# Changing a minibinder against a putative Pseudoruegeria acetyltransferase

The target, a putative acetyltransferase from Pseudoruegeria: MTASSASSPPDGGIRPARPADAPRLQAIACRAIDHGYRRFLGNKAVDYYLESGASDREVARHIAHATVAEGEDGLLGFYVVLEDLLHLLIVDPPAQGRGVGAQLLRAAEAAIAAEGHARARLEIHAGNEAAQRFYARHGWQDAGFLADPDGLARRLRMEKHL

The starting minibinder, 68 residues long: MSFFFFIKVSSYILLFLAFAQFLEENPDVDDSALDYFEDIDFDEADEEGRDMRELLRRLIRRFRRRRR

The predicted pose of the binder on its target:
Amino acid sequence: MTASSASSPPDGGIRPARPADAPRLQAIACRAIDHGYRRFLGNKAVDYYLESGASDREVARHIAHATVAEGEDGLLGFYVVLEDLLHLLIVDPPAQGRGVGAQLLRAAEAAIAAEGHARARLEIHAGNEAAQRFYARHGWQDAGFLADPDGLARRLRMEKHL
Amino acid sequence: MSFFFFIKVSSYILLFLAFAQFLEENPDVDDSALDYFEDIDFDEADEEGRDMRELLRRLIRRFRRRRR
Repeated sequence: MTASSASSPPDGGIRPARPADAPRLQAIACRAIDHGYRRFLGNKAVDYYLESGASDREVARHIAHATVAEGEDGLLGFYVVLEDLLHLLIVDPPAQGRGVGAQLLRAAEAAIAAEGHARARLEIHAGNEAAQRFYARHGWQDAGFLADPDGLARRLRMEKHL
Repeated sequence: MSFFFFIKVSSYILLFLAFAQFLEENPDVDDSALDYFEDIDFDEADEEGRDMRELLRRLIRRFRRRRR
């Protein structure tokens, strides 16, 4: 009907999650936590968390509002935003180092702005200096530590004016 | 080559994992300290907060059994 291209867009890119994505997103989250948090938070803690099913429950809680990055070989990662909060940003470990995180972050920022928020916020482990540098490169600024019981968690707030 | 790990998980997960690591690093922590940690109050209006509180209480019970 239209004069636009008859071919499909290339595979990959940013799209809303579908219910059928749930097992793959849950697997991505488990791999990312397994791969990325043991050195900060210990093997037994990560084992308890993953074995409890809490990661799977958290993904299931938010999948209706998740956005995925899809590549030629499958899902690469996803984000969840809750109003002005970047709640989850997770990249499959084999897909890290390929710009997927930056792609998802730019999309999440745009989504928060499109909903009318002037500010985006997130919270990370203060010991994750690589994440802090990543967010800082994208214009996020330190906004102080959360008050934690006995100072154990060391959670850092970051914010960005959109 | 080390890759950037910019993974962002929820704030309650970080709190739980930090406590679990504390128990791993302090196997001789006494019951009065554990009682104090069982009173940590995750936000009950938040479904994840309720989930993490129950998980924490299970972890403390398991830790106590191993020490007996």

The binder's N-terminal loop runs along the target strand carrying His87 and Leu89. Its first helix lies between a helical patch of the target around Tyr48 and Tyr49 and the target loop from Asp148 to Ala153. Its second helix meets that same loop, while its third extends from target Arg61 to Tyr48.

Every structure here is predicted, and every outcome is computed from a modelled interface rather than measured. Each mutant is compared with the parent, the best design so far.

## 1. E47K

Binder Glu47, in the third helix, rests against target Arg61. With its charge reversed, the mutant underperforms in silico and is dropped. Lys47 cannot be placed reliably, so repulsion from the arginine is only a plausible explanation.

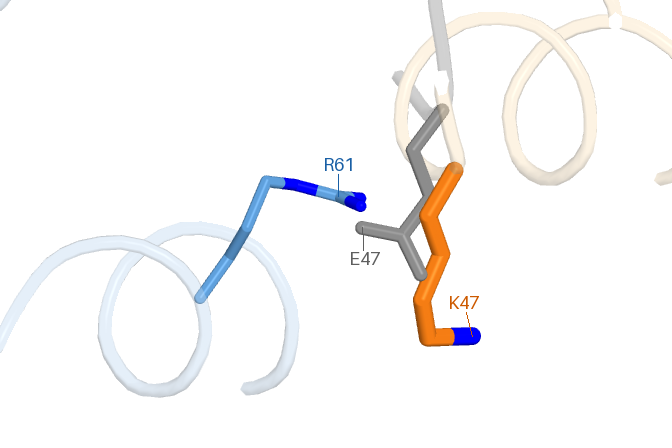
E47K beside target Arg61, with the old side chain in gray, the new one in orange and the target's residues in blue. Throughout, dashed lines are the polar contacts of just the one model drawn; only those that persist from model to model count as bonds in the text.

## 2. V9L

Val9, in the binder's N-terminal loop, sits against target Ile33 and Tyr37. Leucine performs about the same in silico, so valine stays. The longer side chain keeps both partners, suggesting room for an extra carbon but little reward for it.

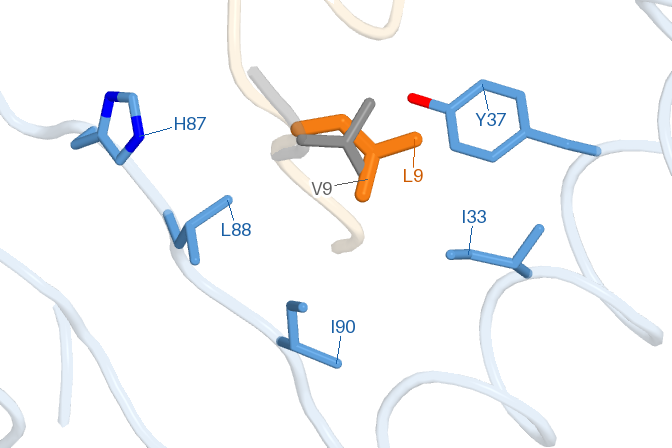
V9L among target Ile33, Tyr37 and Leu88.

## 3. L15H

Leu15, in the binder's first helix, contacts target Pro149 and Ala153. The mutant is roughly level with the parent in silico and is not kept. His15 hydrogen-bonds to target Asp148 and Asp150, but binder Leu14 loses target Tyr37 and Arg155, so polar gains may be offset by lost packing.

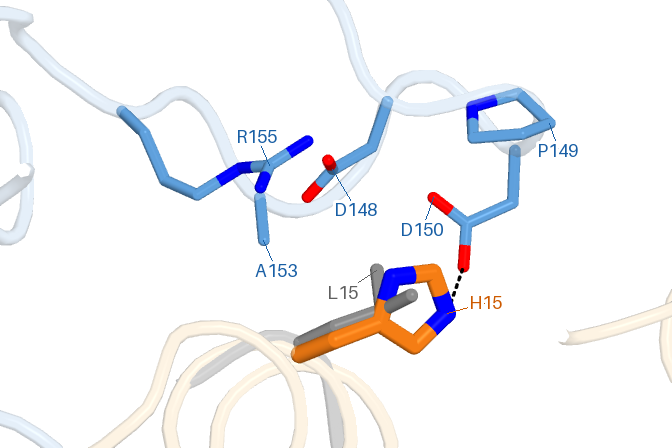
L15H with target Asp148, Pro149, Asp150 and Ala153.

## 4. F4L and K8H

Binder Phe4 grazes target Gln96. Lys8, in the same loop, lies against the target strands, hydrogen-bonding to the backbones of His87 and Glu123 and pairing its own backbone with Leu89.

The changes make little difference in silico, and the parent stands. His8 retains the pairing and bonds to target Tyr135 and the Leu86 and Glu123 backbones, which may let it stand in for lysine.

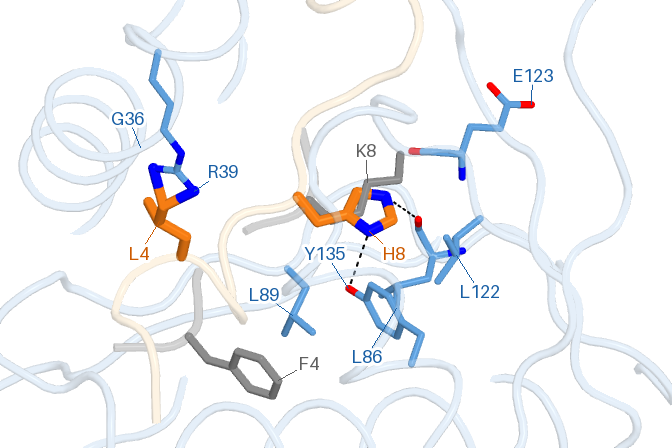
K8H and F4L with target Gly36, Arg39, Leu89, Glu123 and Tyr135.

## 5. F4W and Q21W

Binder Phe4 has only its glancing contact with target Gln96, while Gln21, in the first helix, leans on target Leu41. This mutant underperforms badly in silico and is discarded. Neither tryptophan has a dependable modelled position. Excess bulk could be responsible at either site.

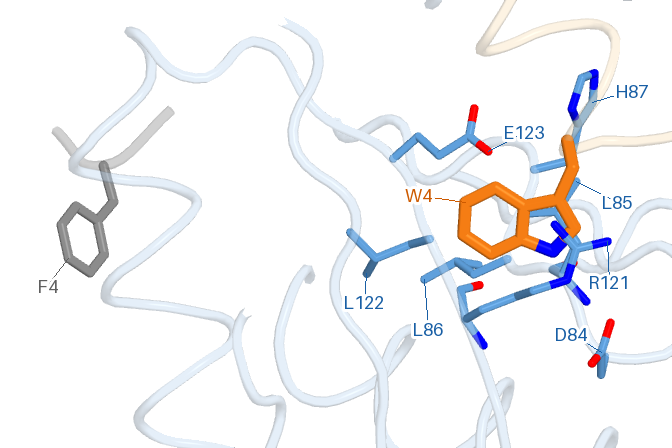
F4W, with the mutant laid onto the parent's pose and target Asp84 to His87 and Arg121 to Glu123 drawn.

## 6. S10P and E48T

Binder Ser10, just before the first helix, skims target Glu58, His87 and Leu88. Binder Glu48, in the third helix, holds its negative charge close to that same Glu58.

The mutant outperforms the parent by a wide margin in silico, and both changes are carried forward. Pro10 settles against target His87 and Leu88, and Thr48 hydrogen-bonds to Glu58. Proline probably stiffens the loop while threonine relieves a repulsion, though their shares cannot be separated.

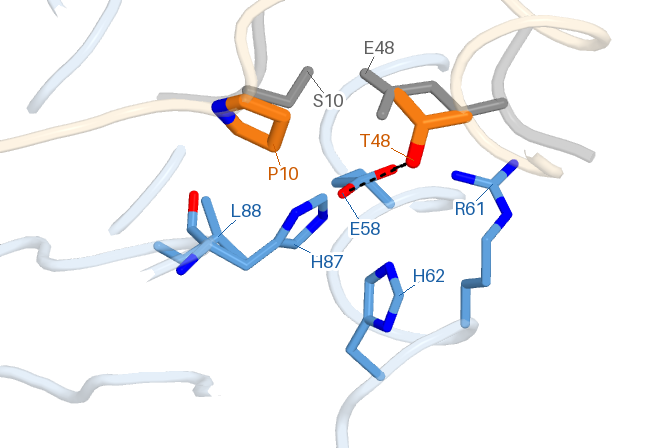
E48T and S10P with target Glu58, Arg61, His87 and Leu88.

## 7. F6N and F19H

In this parent, binder Phe6 only brushes target Ile90 and Ala131, as Phe19 in the first helix does target Leu152. The pair underperforms severely in silico and is set aside. The prediction leaves both new residues' positions uncertain, and the light contacts they replace do not explain so large a loss.

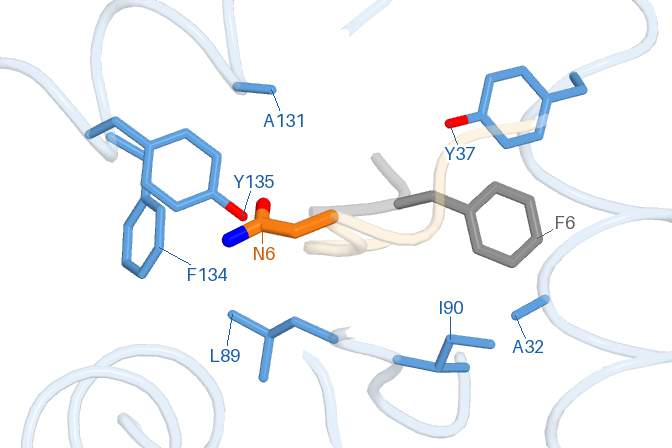
F6N, with the mutant overlaid on the parent's pose, near target Ile90, Ala131 and Phe134.

## 8. F5G and D51E

Binder Phe5 lightly touches target Gln96, Asn128 and Ala130. Asp51, in the third helix, forms salt bridges with target Arg57 and Arg61.

In silico the mutant underperforms, so the parent remains. Glu51 keeps only the Arg61 bridge, and binder Glu47 loses its own bridge to that arginine. The longer acid may fit this charged cluster poorly, or Gly5, still scarcely in contact, may loosen the loop.

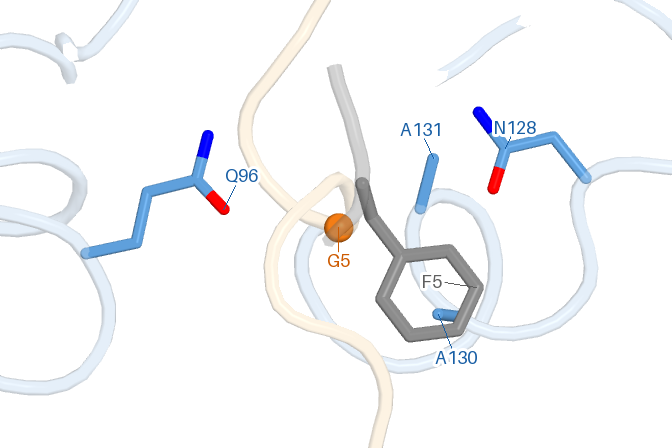
F5G with target Gln96, Asn128, Ala130 and Ala131.

## 9. R58K

Binder Arg58, in the third helix, just reaches target Tyr48. Swapping it for lysine is essentially neutral in silico, and arginine stays. Lys58 keeps the charge and the marginal contact, as one might expect at the rim of an interface.

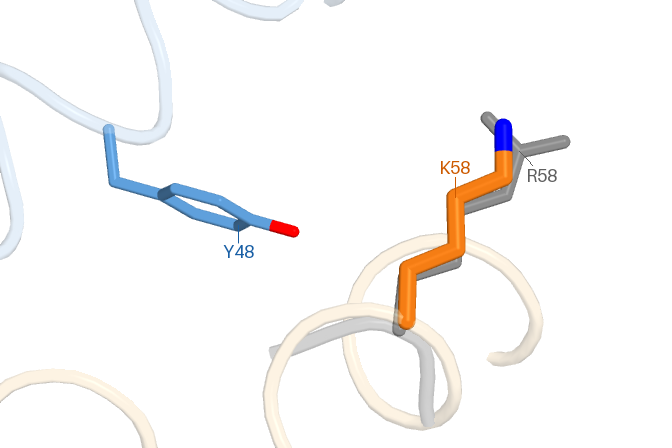
R58K beside target Tyr48.

## 10. L59F

The binder's next residue, Leu59, lies against target Tyr48. The mutant about matches the parent in silico and is not adopted. Phe59 meets the same tyrosine and finds no new partner, so an aromatic ring seems to add little here.

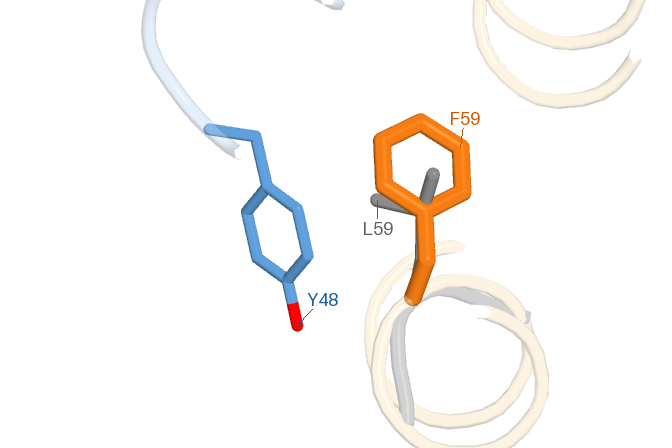
L59F beside target Tyr48.

## 11. S11D and L17I

In the binder's first helix, Ser11 hydrogen-bonds to target Glu123 and Arg155, and Leu17 nestles among target Leu41, Ala45, Val46 and Tyr49.

This combination heavily underperforms in silico and is dropped. Neither new residue is placed with confidence. Aspartate may be repelled by Glu123, and the beta-branched isoleucine may suit the helix and pocket less well than leucine.

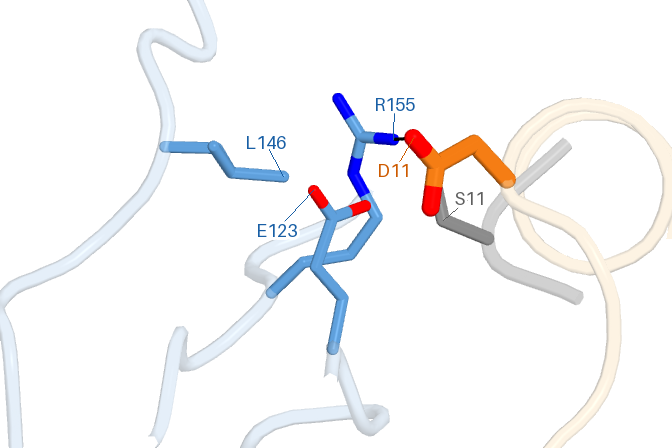
S11D with target Glu123, Leu146 and Arg155.

## 12. Y36R

Binder Tyr36, in the second helix, rests on target Pro149. Arginine outperforms it in silico, making this mutant the parent. Arg36 forms a salt bridge with target Asp150, and binder Lys8 gains one with target Glu123. The likely benefit is a positive charge facing an acidic loop.

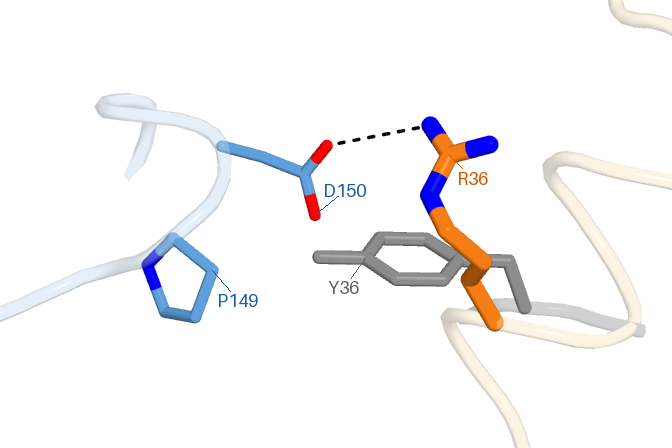
Y36R with target Pro149 and Asp150.

## 13. K8S and A20F

Binder Lys8 now stretches across target Leu86, His87, Leu89 and Leu122 and bridges to Glu123. Ala20, in the first helix, faces target Ala45.

The mutant underperforms sharply in silico, and neither change is kept. Ser8 still makes backbone hydrogen bonds and touches target Leu88, but gives up lysine's packing and salt bridge. Phe20 spreads over target Lys44, Ala45 and Tyr48. An underfilled site at position 8 or crowding at 20 could account for the loss.

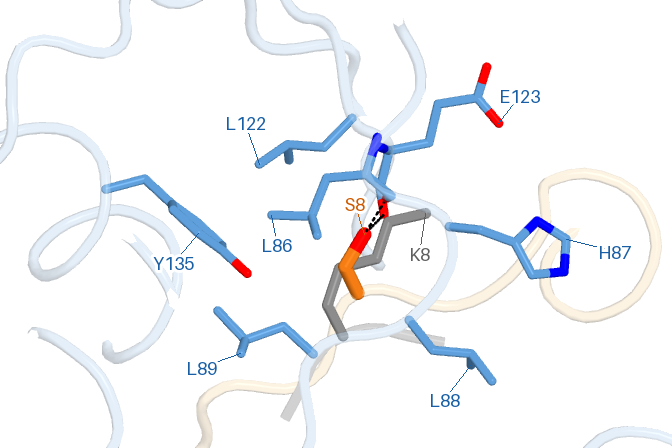
K8S among target Leu86 to Leu89, Leu122 and Glu123.

## 14. F6L and S11D

In this parent, binder Phe6 contacts target Val91, Gly101 and Phe134, while binder Ser11 touches target Glu123 and hydrogen-bonds to Arg155. Together the changes underperform in silico and are left behind.

Leu6 keeps those partners and adds a backbone bond to Val91, and Asp11 bridges to Arg155, so their contacts do not explain the result. An acid near Glu123 is again a suspect, though never tested alone.

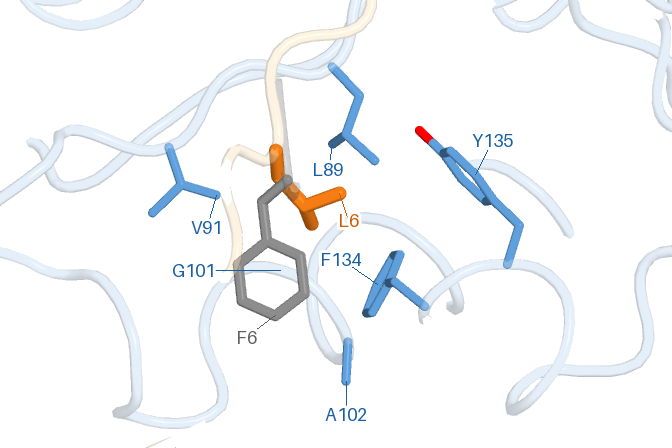
F6L with target Val91, Gly101 and Phe134.

## 15. F4M and F16L

Binder Phe4 here lies on target Gly36 and Arg39, and Phe16, in the first helix, meets target Tyr48 and Tyr49. The parent far outperforms this mutant in silico and stays.

Met4 retains only Gly36, Leu16 hardly reaches Tyr49, and binder Thr48 loses its bond to target Glu58. Lost aromatic packing is a reasonable explanation, but either change could be responsible.

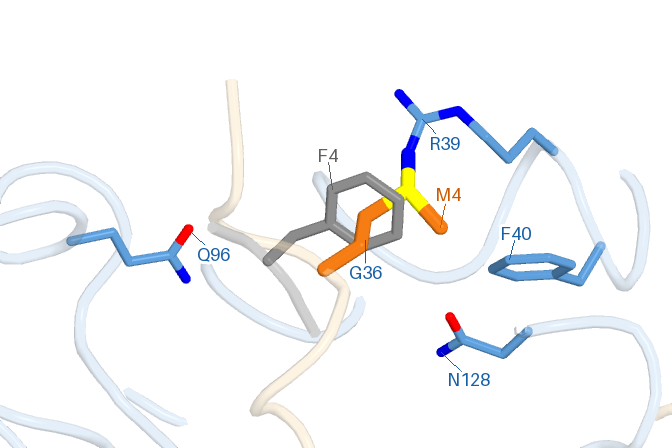
F4M with target Gly36, Arg39, Phe40 and Gln96.

## 16. F19T and Q21N

Along the binder's first helix, Phe19 now contacts target Leu152, and Gln21 contacts target Leu41. The mutant outperforms the parent in silico, and both changes are kept.

Thr19 only grazes Leu152, while Asn21 still meets Leu41. Elsewhere, binder Ser11 regains a hydrogen bond to target Glu123, although binder Lys8 loses its bridge there. Smaller side chains may let the helix settle, but the local contacts show no clear cause.

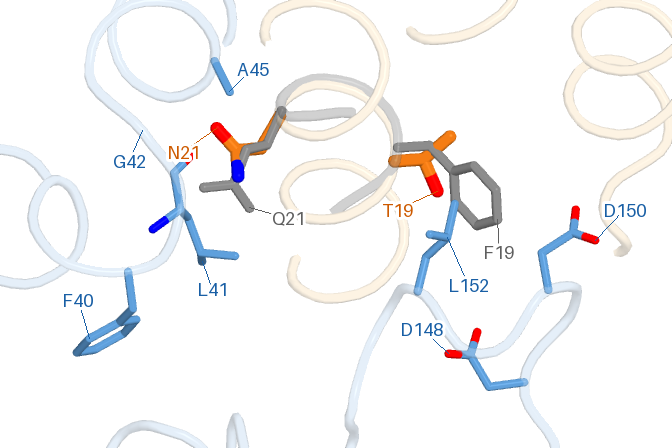
Q21N and F19T with target Leu41, Ala45, Asp150 and Leu152.

## 17. F4M and F22A

Binder Phe4 now sits against target Gln96, and Phe22, in the first helix, covers target Leu152. In silico this mutant greatly underperforms, and the parent is retained. There is no trustworthy placement for either new residue. Alanine may leave Leu152 exposed, but F4M has now appeared in two large losses and could contribute too.

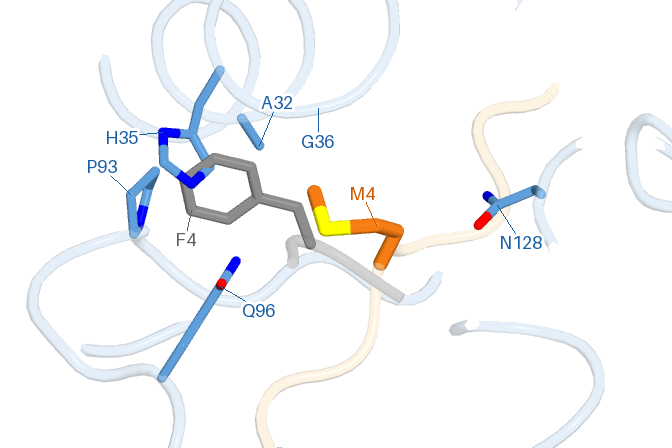
F4M with target His35, Gly36, Pro93 and Gln96.

## 18. A18I

Binder Ala18, in the first helix, touches target Ala153. The result in silico is close to a tie, so alanine stays. Ile18 also reaches target His125 and Leu152, suggesting that there is space here but that filling it gains little.

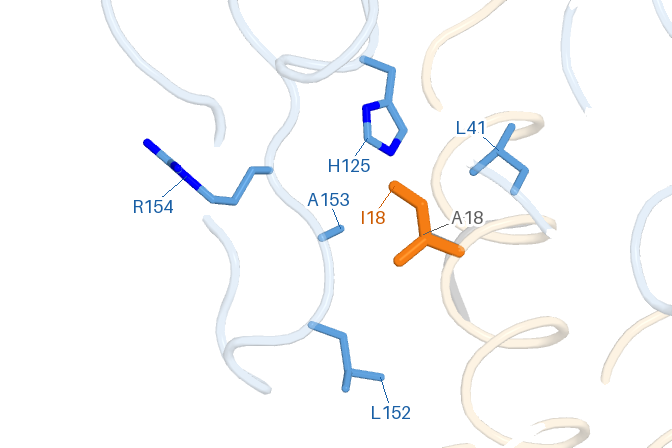
A18I with target His125, Leu152 and Ala153.

## The final design and what the target wants

The best design is mutant 16, which carries S10P, F19T, Q21N, Y36R and E48T. It far outperforms the starting binder in silico, and its interface is predicted with confidence.

Its sequence: MSFFFFIKVPSYILLFLATANFLEENPDVDDSALDRFEDIDFDEADETGRDMRELLRRLIRRFRRRRR

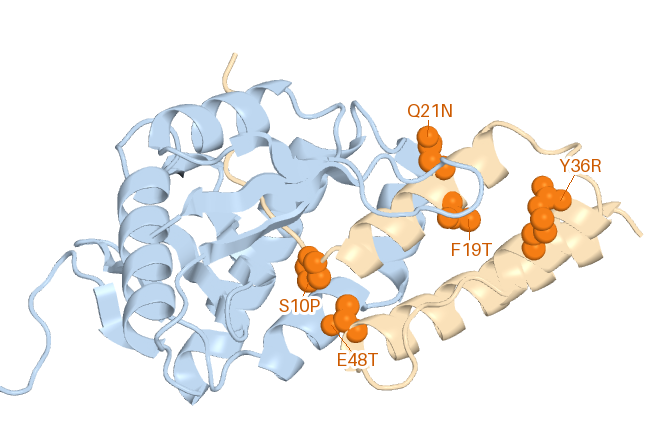
The final complex, with the target in pale blue, the binder in pale orange and side chains that differ from the start as orange spheres.

The predictions favor a binder loop fitted closely to the target strands. Position 8 pairs its backbone with target Leu89 and appears to want a sizeable polar side chain, lysine or possibly histidine. Position 9 accepts valine or leucine. Proline at 10 belongs to the largest predicted gain, together with a neutral hydrogen-bonding threonine at 48, facing target Glu58.

In the first helix, the models favor a small hydroxyl at 11 and hydrophobic packing from Leu14, Phe16, Leu17 and Phe22, with smaller polar residues at 19 and 21. Much of this rests on paired changes, and Leu14 on its contacts alone. Around that core they favor complementary charge: binder Arg36 opposite target Asp150, and binder Glu47 and Asp51 opposite the target's Arg57 and Arg61 patch.

The predictions argue against like charges near target Arg61 and probably Glu58 and Glu123. More tentatively, they disfavor large aromatics at binder positions 20 and 21, and removing those at 6, 16 and 22. Extra hydrophobic bulk at 9, 18 or 59 is tolerated but brings no gain in predicted binding.